# Designing a minibinder against an At5g56420-like protein

The target is the F-box/FBD/LRR-repeat protein At5g56420-like, from Hologalegina.

Target sequence: MMMHSHVPVRIFCNAEFLRVDEFWDVDIPTFPNLIHMELSLRSNDQWKSVFDILNHCPQLQTFVIENVFWSTDTGSGIWPDTHVVVPECFSSQLRKCVFIDFTGRECEMRFVKFVMQNSTLLRTMAIFSKPDLIHEETHEMLKELASCPRSSAACELLFM

Starting binder sequence: SRPRSEAEKLLAALRKLIYRYQLLKEYFENAKAKGGDGLAELEEELDAMAEEIMEVADQLRDALAKDGGADSDEDAAEYARLLETIKRII

Backbone model:
């Protein structure tokens, strides 16, 4: 057991649906039948763990990530410093990606772009901006996202 | 530019609650058709989300009325569309 032993509050609702309110940075199990996952992003330095989880969900069809951190303890965040392996689900199954309380910080923007650029069957990228952002901030975020290449011709960008 | 009003913040909250409800409802109905496990917990969550949606919708109505009839016609029009969606899905 690691020195900081955290067990996710909700790992499984059943074999096909998982909502994780808090997750480990290591020792992620494989979820071979998971089709719907919801993650709470509690720190801007958990991006390696987000990719590690996605790499363990080969049949994932819907991914929801929600920004729930209350402070900016890392600023722009920590992106994995090596070449990120494209999760298998991006090319095989992923249809919907939803980002809740999007702030447009560097790693959040990189993630959304990475999903759109590598998810060949994606139908929807739905982004719900954090409600306390001002209109100028959200306009600039939308402009940047709208110009992002999409590997799926069917991909609809929903920005709210 | 200025900070978002209370009505604008409530609109944003309502949009995301409705969308999350629709996602979970879609999964629930598919799982129910297949006889899946964990359906009781998902149904309780859907019920709780529906209650929260109705509460936020009520708060938004009050905020729109309090601001002397919305800062823009766009907010009122969106509220009306969201109410129509709520009636259809809940």
């Amino acid at each position: 057991m690691m020195m900081h032993s955290h067990v996710p509050v909700r790992i499984f609702c059943n074999a096909e649906f998982l909502r994780v309110d808090e997750f480990w940075d290591v020792d992620i199990p494989t979820f071979p039948n998971l089709i719907h996952m919801e993650l709470s992003l509690r720190s801007n330095d958990q991006w390696k763990s987000v990719f590690d989880i996605l790499n363990h969900c080969p049949q994932l069809q819907t991914f929801v990530i929600e920004n729930v951190f209350w402070s900016t303890d890392t600023g722009s965040g920590i992106w994995p410093d090596t070449h990120v392996v494209v999760p298998e689900c991006f090319s095989s199954q992923l249809r919907k990606c939803v980002f809740i309380d999007f702030t447009g910080r560097e790693c959040e923007m990189r993630f959304v772009k990475f999903v759109m650029q590598n998810s060949t069957l994606l139908r929807t990228m739905a982004i719900f901006s954090k409600p306390d952002l001002i209109h100028e901030e959200t306009h600039e975020m939308l402009k940047e996202l709208a110009s992002c290449p999409r590997s799926s011709a069917a991909c609809e960008l929903l920005f709210m | 530019s200025r900070p978002r009003s209370e009505a604008e913040k409530l609109l944003a909250a309502l949009r995301k609650l409705i969308y999350r409800y629709q996602l979970l409802k879609e999964y629930f109905e598919n799982a129910k058709a297949k006889g899946g496990d964990g359906l009781a917990e998902l149904e309780e969550e859907l019920d709780a989300m529906a209650e929260e949606i109705m509460e936020v919708a009520d708060q938004l109505r009050d905020a729109l009325a309090k601001d002397g009839g919305a800062d823009s016609d766009e907010d009122a029009a969106e509220y009306a569309r969201l109410l129509e969606t709520i009636k259809r899905i809940i």

All structures here are computed, and every statement about binding comes from a prediction of the interface, not a measurement.

## The binder's N-terminal loop

The first design changes binder R4 to lysine, R4K, which is predicted to be neutral. Arginine hydrogen-bonds to the backbone of target L133. Lysine, also a long, positively charged donor, keeps that bond and adds contact with target H135. The starting sequence remains the incumbent, the best design so far.

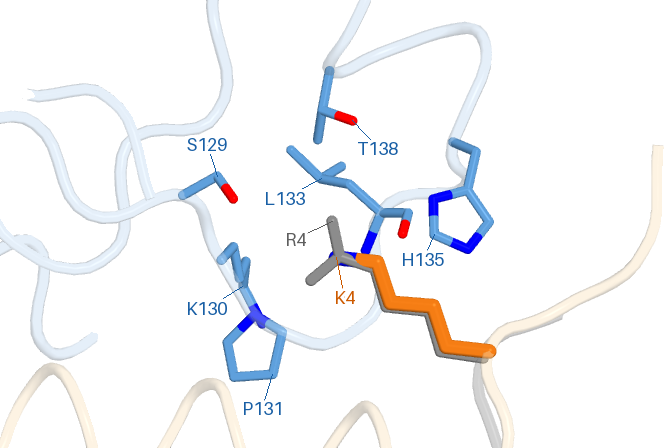
R4K near target P131, L133 and H135, with the old side chain gray, the new one orange and target residues blue. Only one of the repeated predictions is pictured each time, with dashes for its possible hydrogen bonds; the text goes by what most predictions agree on, which may be fewer bonds.

## Helix 1 and the target's strands

K16R is predicted to diminish binding and is dropped. In the binder's first helix, either residue lies against target I100 and F128 and forms a salt bridge with D101. These unchanged contacts do not explain the loss, although the broader tip of arginine may be harder to accommodate.

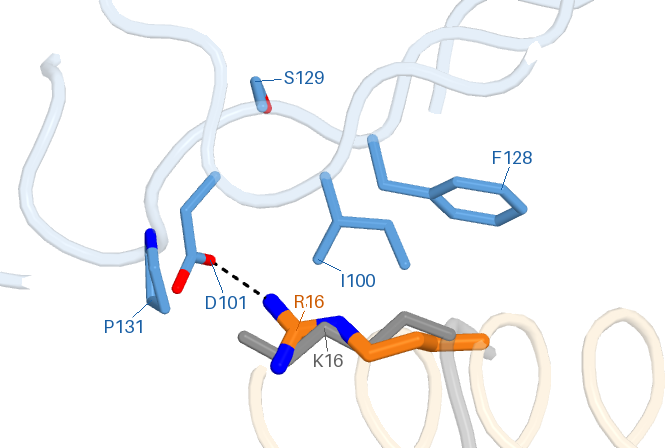
K16R beside target I100, D101 and F128.

The pair K16A/M49R is predicted to boost binding and becomes the incumbent. Alanine gives up the salt bridge to target D101 but still meets I100 and F128. In helix 2, where methionine had no consistent contact, R49 pairs with target E38, despite approaching the like charge of target R19. Binder K9 and A12 also gain contact with target D132 and P131, respectively. A closer fit, the new salt bridge or both could be responsible.

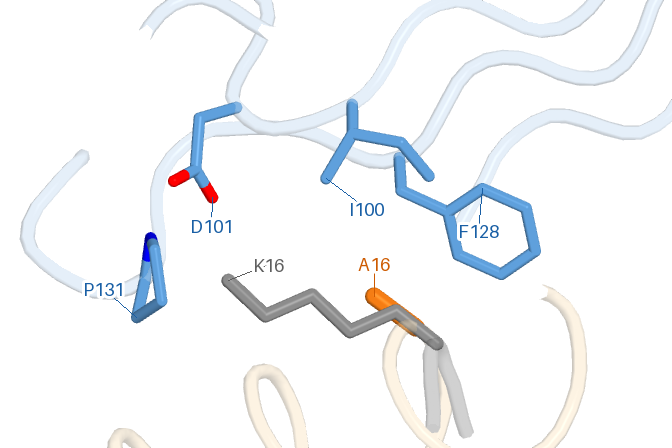
K16A beside target I100, D101, F128 and P131.

R15Y/A16L is predicted to destabilize the complex severely, so the incumbent stands. Tyrosine touches target F128 as well as M160, arginine's partner, while leucine keeps alanine's partners, I100 and F128. Elsewhere, binder A12 loses target P131, binder Y19 loses L158, and binder L23 shifts from V98 to K96. The added bulk may push the helix out of place, though neither change can be blamed individually.

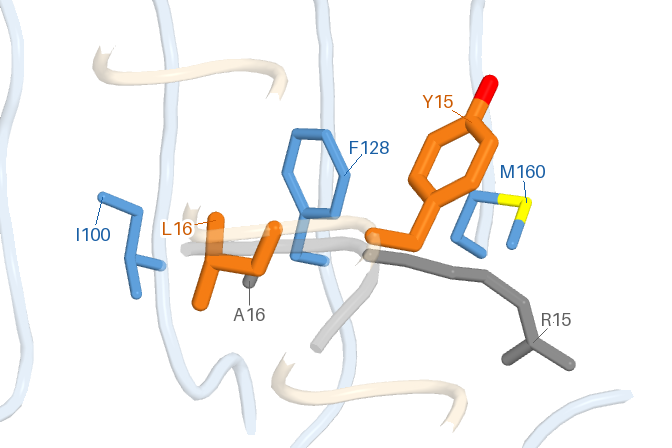
R15Y and A16L against target I100, F128 and M160.

## The loop and the charged side chains

Applied to the incumbent carrying K16A/M49R, R4K leaves predicted binding about the same and is not kept. Both side chains rest against target L133 and hydrogen-bond to the backbone of P131 and L133, suggesting that either donor serves.

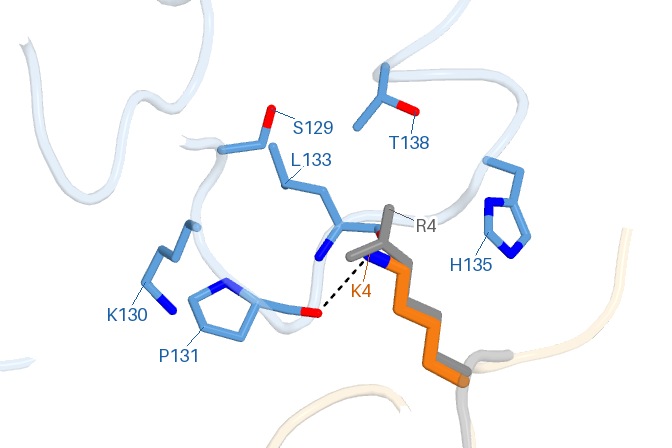
R4K alongside target P131, L133 and H135.

With R20K/E45Q, the binder is about as likely to bind, by the model. Binder R20 bridges to target E38 and E66 but sits near the positive target R19. Lysine retains only the E66 bridge, avoids that close approach and touches I100. Glutamine at binder position 45 loses glutamate's bridge to target R19 and just grazes F17. Lost attraction and relieved repulsion may offset each other. The incumbent is unchanged.

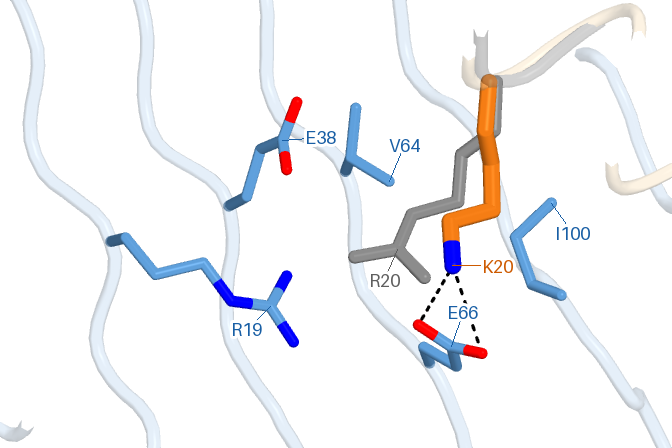
R20K among target R19, E38, E66 and I100.

## The middle of helix 1

L23V is predicted to stabilize the complex, and joins K16A/M49R in the incumbent. Leucine presses against target V98, whereas the shorter valine only brushes H36, T62, V64, K96 and V98. Binder R20 also loses its salt bridge to target E38. The contacts offer no direct explanation for the gain, but a smaller side chain may let the helix settle more comfortably on the strands.

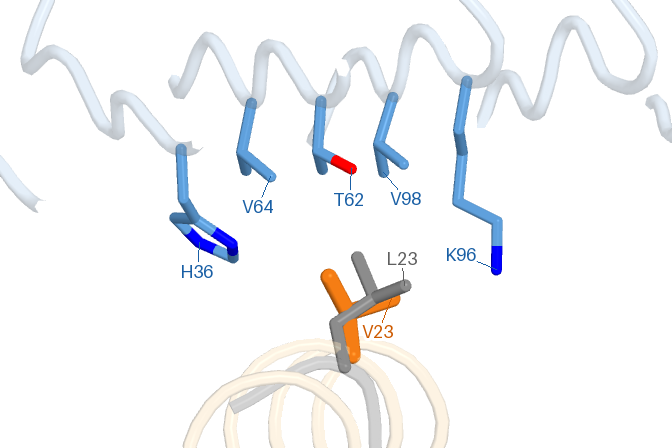
L23V facing target H36, T62, V64, K96 and V98.

## The edges of the interface

R4K/L42V is predicted to be neutral and is set aside. Lysine keeps the backbone bonds but loses target H135. In helix 2, leucine reaches target F12 and F17, and valine only F17. Binder V23 and L24 gain contact with target K96 and H36, respectively, while the salt bridge from binder K34 to target E16 and the hydrogen bond from D37 to target N14 disappear. These exchanges seem to balance.

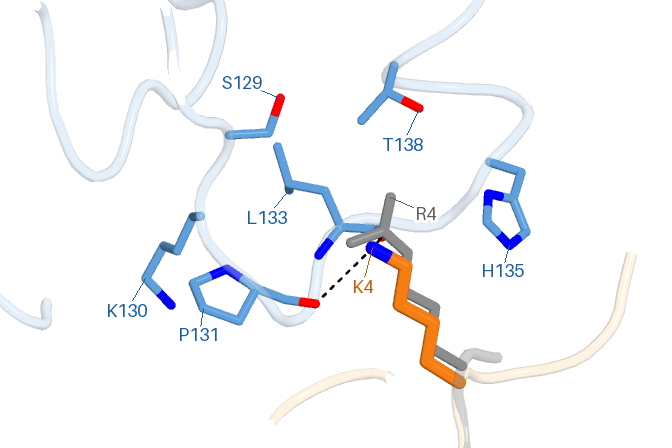
R4K near target P131, L133, H135 and T138.

A12I has no appreciable effect on predicted binding, and alanine stays. Both residues lie against target P131, and binder R4 picks up a hydrogen bond to target T138. The proline ring offers a nonpolar surface, but covering it with a larger side chain appears to add little.

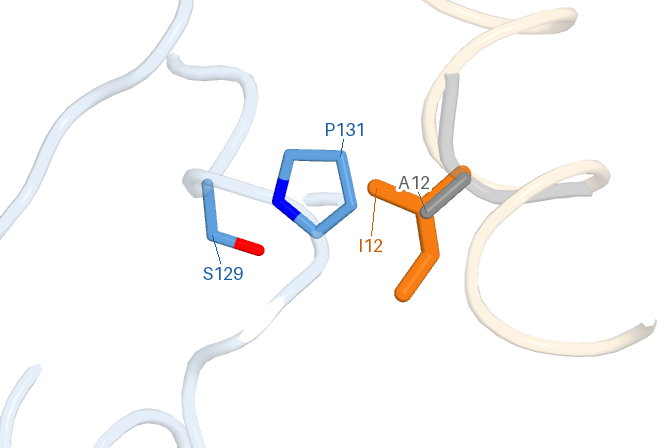
A12I next to target S129 and P131.

The combination R4K/D37P is also predicted to be neutral, leaving the incumbent in place. Lysine again keeps the backbone bonds and loses target H135. In the loop between helices 1 and 2, the backbone of binder D37 hydrogen-bonds to target N14, whereas proline, which lacks an amide hydrogen, only skims it. That bond seems dispensable.

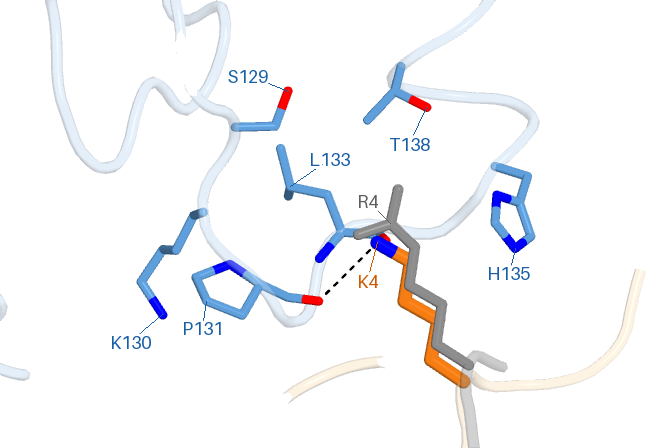
R4K beside the target stretch from S129 to L133.

## The hydrophobic face around target F128

Y19V/A70P makes the design less likely to bind, by the model, and is discarded. Binder Y19 spreads across target V98, A126, F128 and L158, of which valine reaches only F128. Position 70, in a binder loop, makes no lasting target contact as either residue. Binder R20 gains target I100, but A16 loses it, and S1 loses contact with target E136. The reduced hydrophobic coverage is the likelier cause, although proline could also disturb the binder's fold.

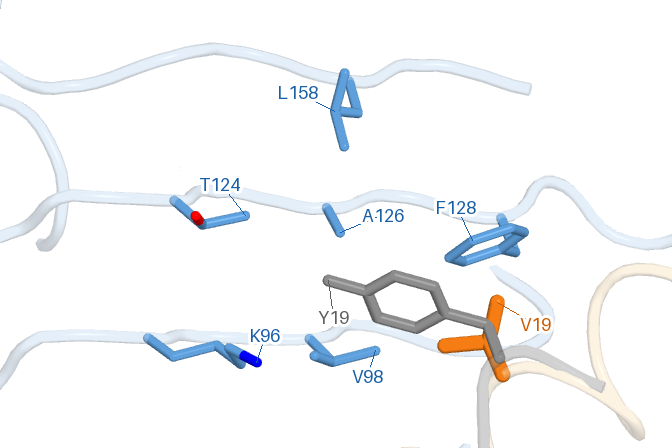
Y19V facing target V98, A126, F128 and L158.

## The N-terminal loop and the start of helix 1

R4K alone, now on the incumbent containing L23V, is predicted to be neutral and is not adopted. The bonds to the backbone of target P131 and L133 persist while contact with H135 goes, so that contact probably contributes little.

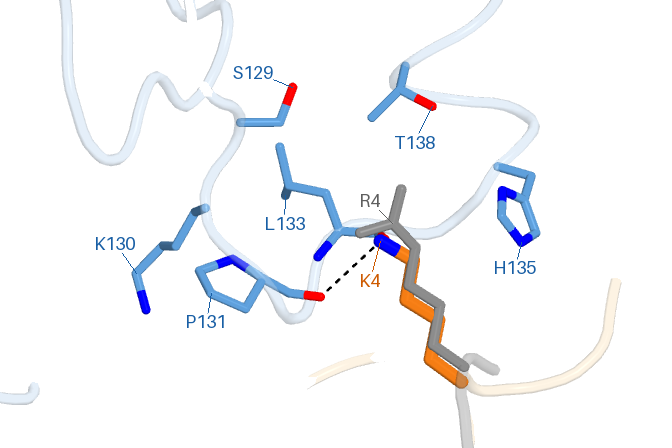
R4K close to target P131, L133 and H135.

For R4K/R15S, predicted binding holds level, and so the incumbent stays. Lysine reproduces arginine's contacts this time, including target H135. Binder R15 lies along target F128 and M160, which serine scarcely reaches. Binder S1 loses contact with target E136, and A16 with I100. Since R4K alone is neutral, a long side chain at position 15 appears unnecessary.

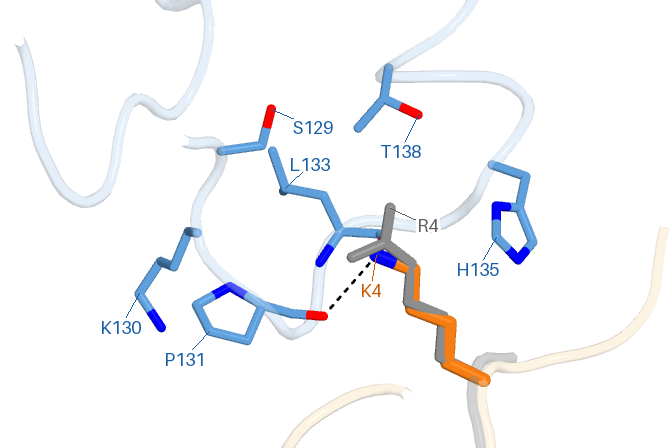
R4K with target S129, P131, L133 and H135.

A13I is predicted neither to boost nor to diminish binding and is not carried forward. Isoleucine turns alanine's glancing contact with target P131 into a fuller one, while binder D37 loses its hydrogen bond to target N14. As at position 12, more bulk against this proline brings no evident return.

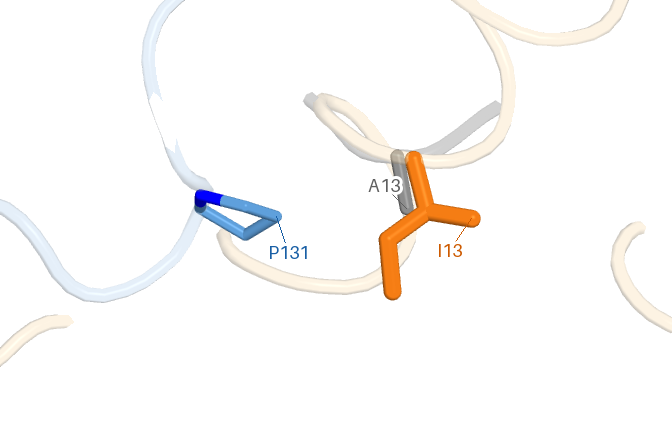
A13I beside target P131.

## Helix 2 and the surface around target F17

E44A is predicted to be neutral, and glutamate is retained. Neither side chain at this helix 2 position engages the target consistently, which fits the lack of an effect.

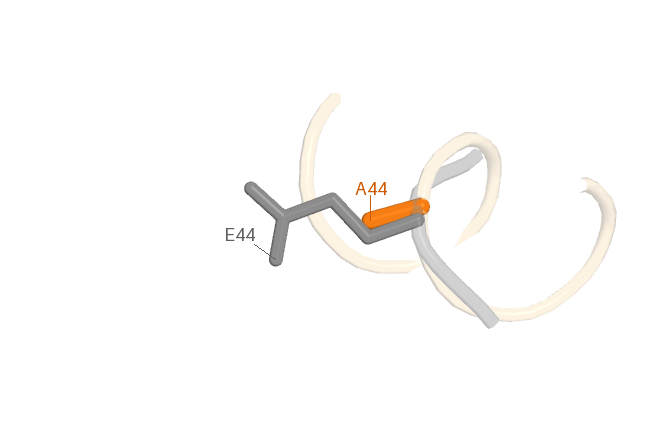
E44A, with no target residue close enough to be drawn.

Next door, E45M leaves the complex about as stable in the prediction and is passed over. Binder E45 only grazes target F12 in the incumbent, whereas methionine settles against both F12 and F17. A flexible, nonpolar side chain suits aromatic rings, and the contacts do not explain why it gains nothing here.

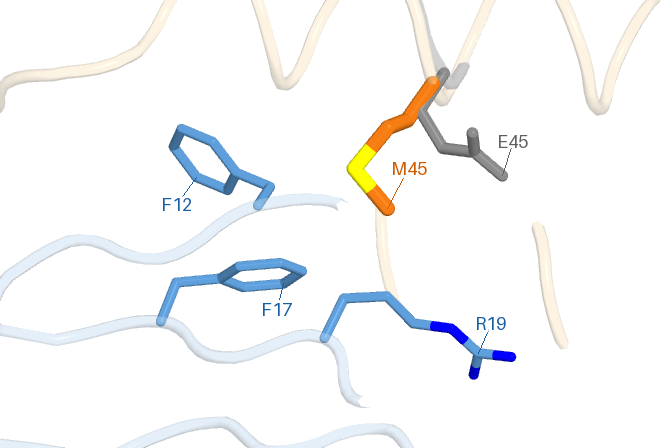
E45M near target F12, F17 and R19.

Y27F, in helix 1, is predicted to be neutral and does not displace the incumbent. Removing the hydroxyl ends the hydrogen bond to target N14, but the ring still meets target F17, I35 and H36 and adds C13 and E16. Binder D37 now bonds to the backbone of target C13 and N14 in place of its earlier N14 bond. Binder L42 gains target C13, and S1 loses contact with E136. The ring may matter more than its hydroxyl.

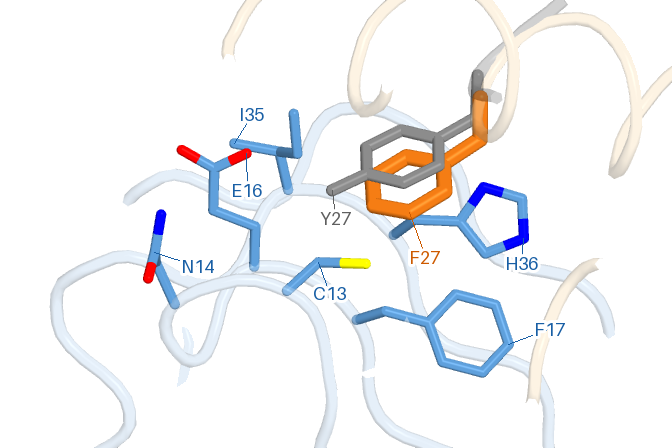
Y27F among target C13, N14, E16, F17, I35 and H36.

## The whole interface

The best design carries K16A/L23V/M49R. It is far more likely to bind than the starting sequence, by the model, and its interface is predicted with confidence.

Final binder sequence: SRPRSEAEKLLAALRALIYRYQVLKEYFENAKAKGGDGLAELEEELDARAEEIMEVADQLRDALAKDGGADSDEDAAEYARLLETIKRII

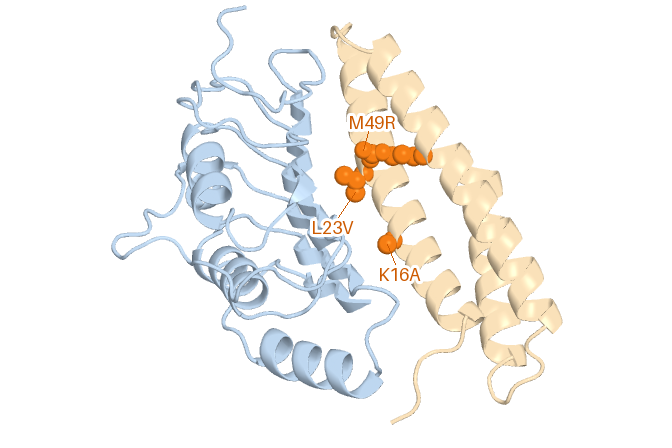
The final complex, with the target pale blue, the binder pale orange and side chains that differ from the start as orange spheres.

The predictions favor a helix laid across the target's strands, with a large aromatic residue between smaller ones. Binder Y19 covers target V98, A126, F128 and L158, flanked by alanine at position 16, against I100 and F128, and valine at 23. Only the benefit of V23 is shown by a single change.

Around target F17, the favored design presents an aromatic ring at binder position 27, where tyrosine and phenylalanine both serve, along with nonpolar residues at 24 and 42. At the other end, either arginine or lysine at position 4 can hydrogen-bond to the backbone of target P131 and L133. Complementary charges complete the interface: binder R20, E26, K34 and R49 pair with target E66, K96, E16 and E38, respectively, though none of these bridges is shown to be essential.

The predictions argue against arginine at position 16, against enlarging 15 and 16 together, and probably against shrinking Y19. Extra hydrophobic contact at 12, 13 or 45 brings no predicted gain, suggesting that this target rewards a well-seated helix more than added bulk.